Designing an antibody Fv against an SMI1-KNR4 cell-wall protein

The target is an SMI1-KNR4 cell-wall protein from Oscillospiraceae.

Target sequence: MKKQNIIEVIKKYKDSFDPKRIPQKYITETEASIGLKFSAEFKEYLKTFGIAAVNGHELTGISKSKRLNVVDVTISERGYNPSIPMDWYVVEQANIDGIVIWQNKKGEIFQTIPRADPIKLCDSLAEYIEM

Starting VH and VL, each numbered sequentially: VH: EVQLVESGGGVVQPGRSLRLSCAASGFTFSSRNMHWVRQAPGRGLEWVAVIYFIKGETHYVDSVKGRFTISRDNSKNTLYLQMNSLRAEDTAVYFCASDPGVYYSPLDYWGQGTLVTVSS VL: DIQMTQSPSSLSASVGDRVTITCRASQSIFDPLNWYQQKPGKAPNLLIFAADELESGVPSRFSGSGSGTEFTLTISSLQPEDFAAYYCLQDWGDPDTFGQGTRLEIK

Computed backbone of the complex, before any changes:
Amino acid sequence: MKKQNIIEVIKKYKDSFDPKRIPQKYITETEASIGLKFSAEFKEYLKTFGIAAVNGHELTGISKSKRLNVVDVTISERGYNPSIPMDWYVVEQANIDGIVIWQNKKGEIFQTIPRADPIKLCDSLAEYIEM
Amino acid sequence: EVQLVESGGGVVQPGRSLRLSCAASGFTFSSRNMHWVRQAPGRGLEWVAVIYFIKGETHYVDSVKGRFTISRDNSKNTLYLQMNSLRAEDTAVYFCASDPGVYYSPLDYWGQGTLVTVSS
Amino acid sequence: DIQMTQSPSSLSASVGDRVTITCRASQSIFDPLNWYQQKPGKAPNLLIFAADELESGVPSRFSGSGSGTEFTLTISSLQPEDFAAYYCLQDWGDPDTFGQGTRLEIK
């Protein structure tokens, strides 16, 4: 399956868009605060949008809102489920209680539900948004 | 060109209500956080309230909680501040301001302000 | 709330002087510290964001530095148009909070 570009996928759901100016140092500081590296896809998303809601998804990002800030959400969800690999970061807390969507640096997307083993959903955030 | 134009200021008696509007143009209003900042005569700037662009999450300075309501209408590119139970200490120029909603992002868009005077 | 304390509260200086204004935060805030200039009867203008990033169109004589709890705004060679009020703003915590301001006056 051909991977779509995350920027183009998000743009197709928007009537207009003004790109955010996100200095690279904030991306680097965000990685350091969680203790991991983002995928190239997630870094491009952060640099362009910082934070976005699209196609019914409220994604995490470098948000002033703490409920959508990727650092705060990832650290909180690791606290609830300490068996989660330390190289996964949260990209969405779904609107159904307990469902959490994660990504690793390869861009792979995983779902967790309380008391169940993680499952892999797809290979990119762009694919996930269009599911 | 970015513009934020406030309106609705005036002189009101204590205990009364007033609604401020801020008309926005020249940028994607629905993708930015919107704020009210006030400045009492001869005093410094005081942040008052924010409404975030994702799900309309709001926050207020303690002195206005329960009395002021910030809201937005993305279809009209307009920000509002409903000010109830006004007090003399609410007398100020009220500025509309905006930030991109990302961590580290500044209040980079500002209106010129509208004066609210609360006096007997 | 995070409290911002500016110093000095007012300052007299001459054209050509180097001026430094300091903001101190009541707790660590890292980089989300912004500096604004405000002239009488006008809205604030952004000068510096993220502690040390110069806003587009702002003259290079303005610079910012600092992290954690202490931040400075420096004007390397004061010009006549720089006589104004200056404010820092932290936007790390909720609520956002301004410093009390610094009035920069001609000597």

Every structure and every verdict on binding here is a prediction from a modeled interface, with nothing measured.

What does VH N33D + G101Y + V102I do? N33 grazes target K64, G101 makes a backbone-to-backbone hydrogen bond with that lysine, and V102 rests against target I22, G50 and I62. The candidate is expected to hurt badly, and it has no reliable placement on the target. Larger side chains may crowd this closely fitted stretch of CDR-H3, so the start remains the running best.

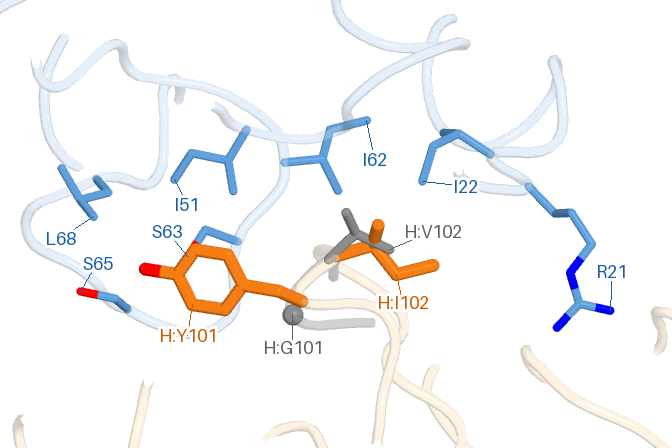
VH G101Y and V102I near target I22, I62 and S63, with old side chains gray, new ones orange and target residues blue. Throughout, dashed lines are the polar contacts of just the one model drawn; the description keeps to bonds found in a majority of the models.

How about VH S31Q + Y104V + VL E53W? S31 hydrogen-bonds through its backbone to target K20, Y104 lies against target Y26 and hydrogen-bonds to E29, and VL E53 forms a salt bridge with target K25. Together they are expected to hurt greatly, leaving the binding position uncertain. Giving up both an aromatic contact and a charge pair is a plausible cause.

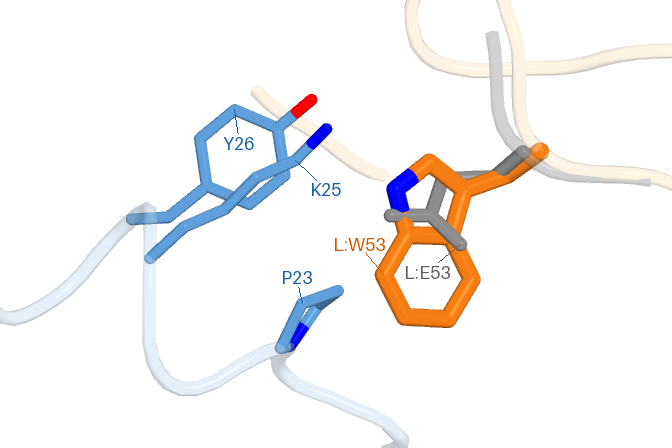
VL E53W beside target P23, K25 and Y26.

Can the Fv take VH T28S + Y104S? T28, in CDR-H1, hydrogen-bonds to target S16 and D18 and sits snugly against D18, while Y104 meets target Y26 and E29. The pair is expected to hurt severely, and no trustworthy complex emerges. Serine keeps a hydroxyl at both sites, but probably cannot replace threonine's methyl group or tyrosine's reach.

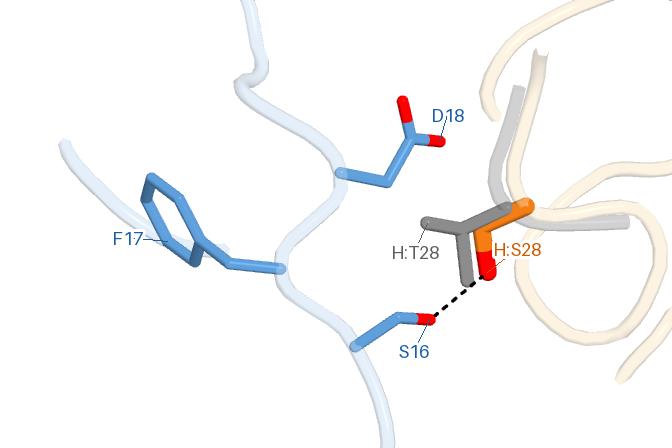
VH T28S beside target S16, F17 and D18.

What follows from VH Y52D + V102W + Y104M? Y52, in CDR-H2, leans on target S65, V102 fits against target I22, G50 and I62, and Y104 covers target Y26. This combination is expected to hurt a great deal, with no dependable pose to inspect. It removes two contacting rings and puts a bulky one in valine's place, any of which could be responsible.

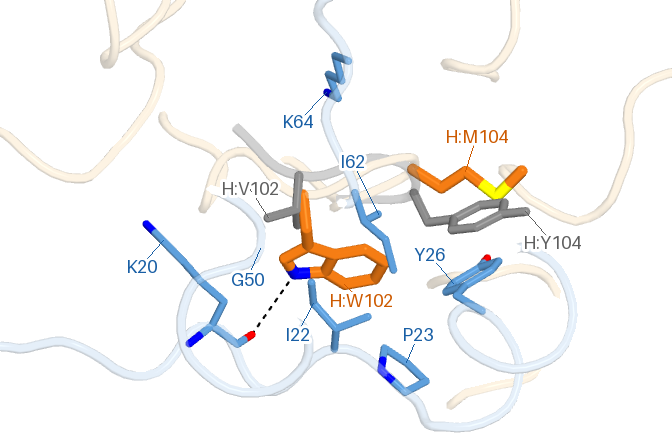
VH V102W and Y104M among target I22, Y26, G50 and I62.

How does CDR-H3 respond to VH D99S + P100L + S105G? D99 makes a salt bridge with target K64, which also hydrogen-bonds to the backbone of S105. P100 touches target K20 and bonds to it through the backbone. These substitutions are expected to hurt heavily, and the Fv finds no convincing position. Likely reasons are the loss of a negative partner for K64 and a more flexible loop.

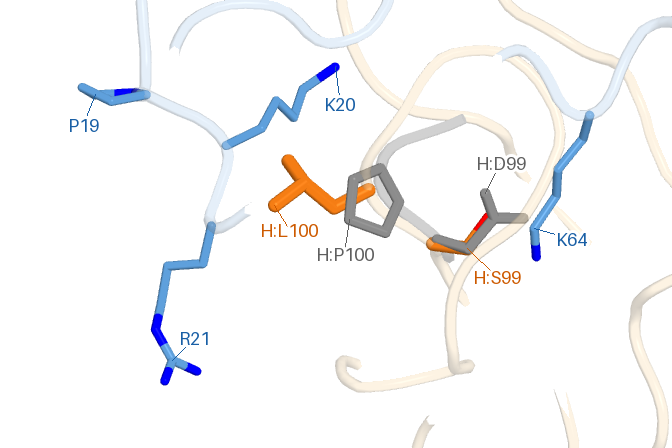
VH D99S and P100L near target K20 and K64, with the variant laid onto the earlier design's pose.

What if charges change, as in VH S105D + VL E53K? The S105 backbone bonds to target K64, and VL E53 pairs with target K25. The change is expected to hurt sharply, and the docking becomes unreliable. A lysine facing K25 would turn attraction into repulsion, although the new aspartate may also disturb CDR-H3.

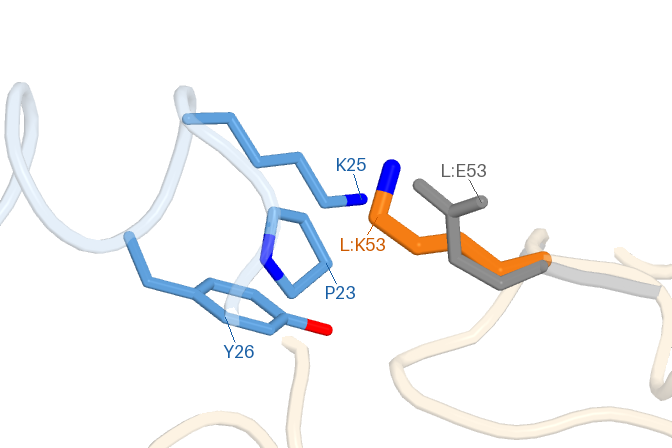
VL E53K near target K25 and Y26, with the variant laid onto the earlier design's pose.

Where does VH I54D + E57H lead? I54 nestles among target I51, A52, A53, E58 and L68, while E57 hydrogen-bonds to target S65 and forms a salt bridge with R67. The candidate is expected to hurt badly and yields no credible pose. Aspartate probably suits a largely nonpolar pocket poorly, especially beside E58, and histidine lacks the negative charge that complements R67.

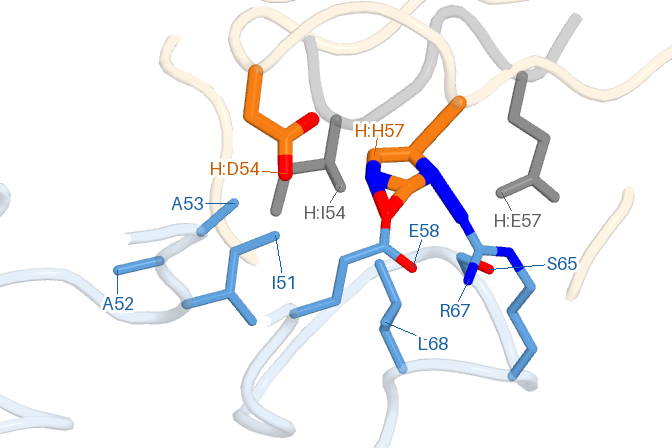
VH I54D and E57H near target I51, E58, S65, R67 and L68.

What comes of VH F27W + Y52P? F27 only brushes target D18, and Y52 rests on target S65. The two are expected to hurt greatly, with the complex left unresolved. Proline removes the ring and may distort the backbone leading into CDR-H2, though the larger residue at 27 could matter too.

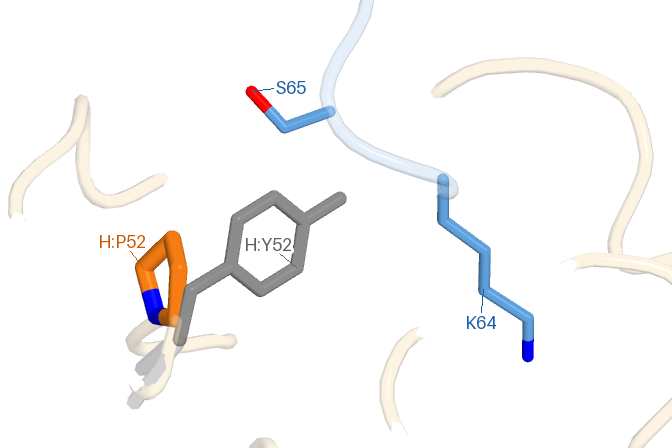
VH Y52P beside target K64 and S65.

And VH K55R + VL W92Y? K55 lies against target E58 in a salt bridge, and VL W92 has only slight contact with target K66. This pair is expected to help, and it becomes the running best. R55 keeps the salt bridge and also touches target R67, despite their like charges, while Y92 stays marginal. Target I62 gains contact with VH Y104 and loses it with V102. A subtly better fit may explain the gain, but neither substitution is tested alone.

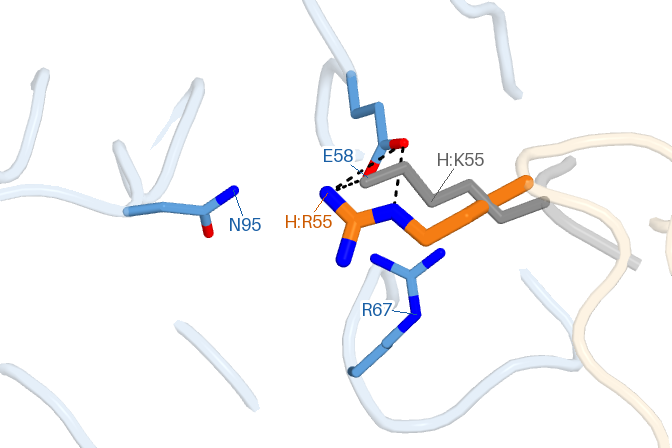
VH K55R near target E58, R67 and N95.

From there, what does VH R55H + G101M bring? R55 contacts target E58 and R67, and the G101 backbone bonds to that of target K64. The candidate is expected to hurt severely, and its placement cannot be trusted. As in the first candidate, a large side chain replaces G101, suggesting that the loop needs glycine's small size or backbone freedom, though histidine's share is unknown.

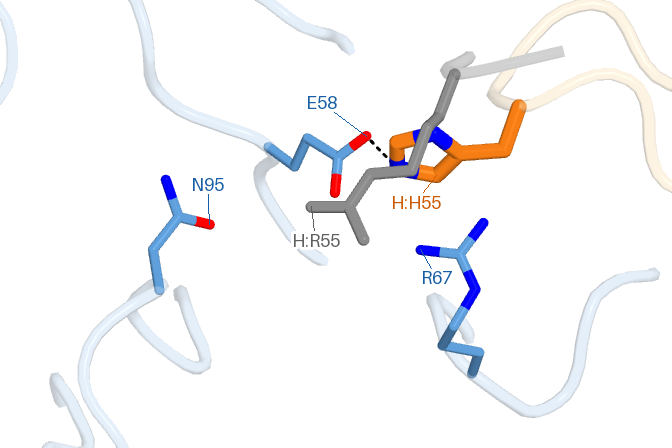
VH R55H near target E58, R67 and N95.

What happens with VH Y52D + V102W when Y104 stays in place? Y52 touches target S65, and V102 now contacts target I22 and G50. The pair is expected to hurt heavily, again without a reliable pose. The earlier Y104M is therefore not needed for a large setback. Losing the ring at 52, overfilling the space at 102, or both could account for it.

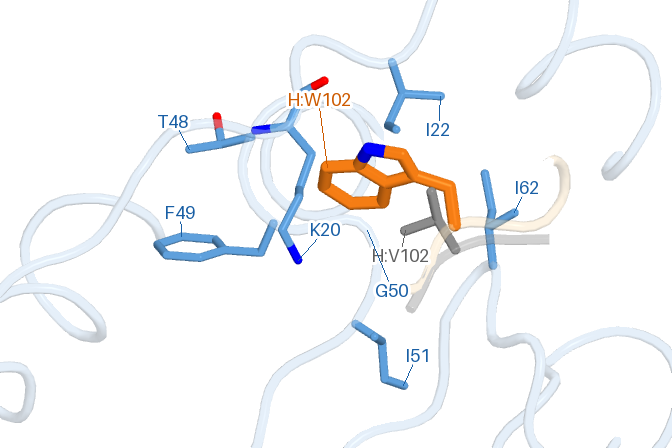
VH V102W near target I22, F49 and G50, with the variant laid onto the earlier design's pose.

How does VH D99Y + Y103F fare? D99 holds target K64 in a salt bridge, while Y103 lies against target I62 and shares a backbone hydrogen bond with it. These substitutions are expected to hurt a great deal, and no clear binding mode remains. Phenylalanine removes only a hydroxyl, so trading the acid beside K64 for a bulky ring seems the likelier cause.

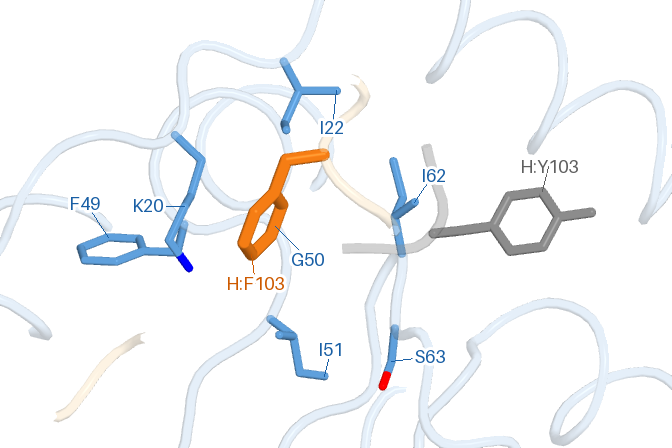
VH Y103F near target I62 and S63, with the variant laid onto the earlier design's pose.

What about VH Y103L + VL E53R + D96Y? Y103 contacts target I62 through side chain and backbone, VL E53 pairs with target K25, and VL D96 has no consistent target contact. The trio is expected to hurt badly. The Fv shifts, so that L103 touches target Y26 and I62 without the backbone bond, and VH T28 loses its hydrogen bonds to target D18. R53 lies against target K64, and Y96 still makes no steady contact. Reversing the charge opposite K25 may drive the movement.

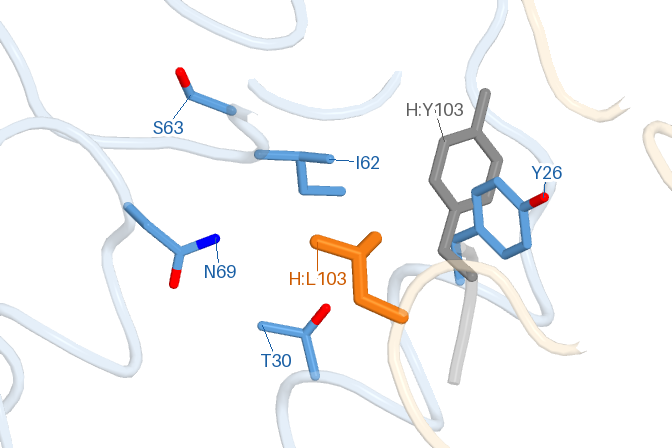
VH Y103L near target Y26, I62 and S63, with the old binder laid onto the new pose.

How does VH R55G + P100H + Y103L compare? R55 pairs with target E58 close to R67, P100 meets target K20, and Y103 meets target I62. The set is expected to help and takes over as the running best. H100 and L103 preserve the old contacts and backbone bonds, so leucine can work at 103. G55 gives up the salt bridge, and VH Y104 loses its hydrogen bond to target E29. However, VH Y52 now reaches target K64, and the VH I54 backbone bonds to target R67. Glycine may let CDR-H2 settle closer while removing a positive charge near R67, but the credit cannot be divided.

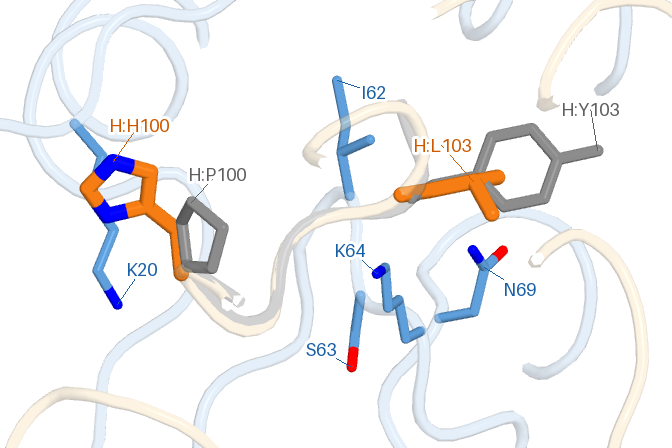
VH P100H and Y103L near target K20, I62 and K64.

What is the effect of VH F53W + VL D91Y? F53 rests on target I51, and VL D91 lies against target K64 in a salt bridge. The candidate is expected to hurt greatly. W53 extends to target A52 as well as I51, and both Y91 and VH L103 touch K64, but the salt bridge is gone. The added contact apparently cannot make up for that charge pair, although tryptophan may carry its own cost.

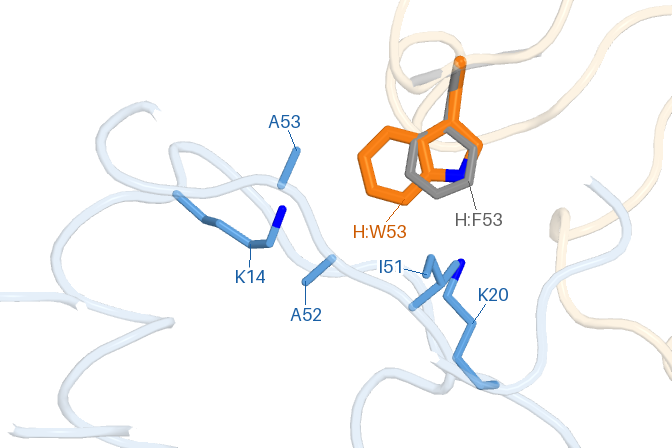
VH F53W beside target I51, A52 and A53.

What does VH F53Y + G55A + H100P do? F53 contacts target I51, G55 skims target E58 and R67, and H100 touches and backbone-bonds to target K20. This is expected to hurt, though less than the other setbacks. Y53 trades nonpolar contact for a hydrogen bond to the I51 backbone, while A55 and P100 make much the same contacts as their predecessors. VH I54 loses its backbone bond to R67, perhaps because CDR-H2 reaches that position most easily with glycine at 55.

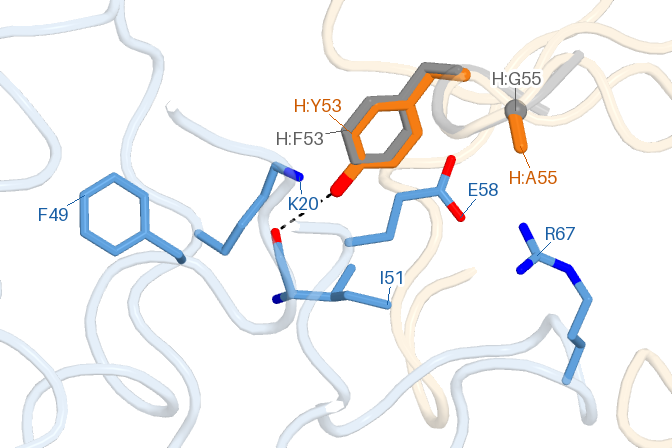
VH F53Y and G55A near target I51, E58 and R67.

The best design overall carries VH K55G + P100H + Y103L + VL W92Y. It has a confidently modeled interface and is predicted to bind far better than the start.

Final VH and VL: VH: EVQLVESGGGVVQPGRSLRLSCAASGFTFSSRNMHWVRQAPGRGLEWVAVIYFIGGETHYVDSVKGRFTISRDNSKNTLYLQMNSLRAEDTAVYFCASDHGVLYSPLDYWGQGTLVTVSS VL: DIQMTQSPSSLSASVGDRVTITCRASQSIFDPLNWYQQKPGKAPNLLIFAADELESGVPSRFSGSGSGTEFTLTISSLQPEDFAAYYCLQDYGDPDTFGQGTRLEIK

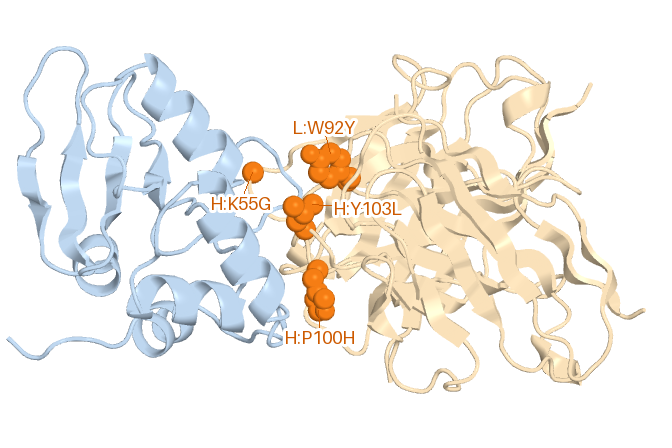
The whole final complex, with the target pale blue, the binder pale orange and side chains that differ from the start as orange spheres.

The predictions favor a binder that meets this target's positive residues with acids: VH D99 and VL D91 at K64, VL D52 and E53 at K25, and VH E57 at R67. They also favor nonpolar side chains of the right size, with VH F53 on target I51, I54 between target I51 and L68, a compact V102 against target I22 and G50, and L103 on target I62. Tyrosines at VH 52 and 104 cover target K64 and S65, and Y26 and I62, respectively.

Hydrogen bonds complete the modeled fit, from VH T28 to target S16 and D18, and from the VH backbone to target K20, I62, K64 and R67. Glycine at VH 101, and probably at 55, appears to suit this close approach, and the salt bridge to target E58 is dispensable. Since every candidate combines substitutions, the individual preferences remain inferences. They point away from removing the acids around K64, facing K25 with a positive charge, enlarging VH 101 or 102, making VH 54 acidic, or giving up the rings at VH 52 and 104.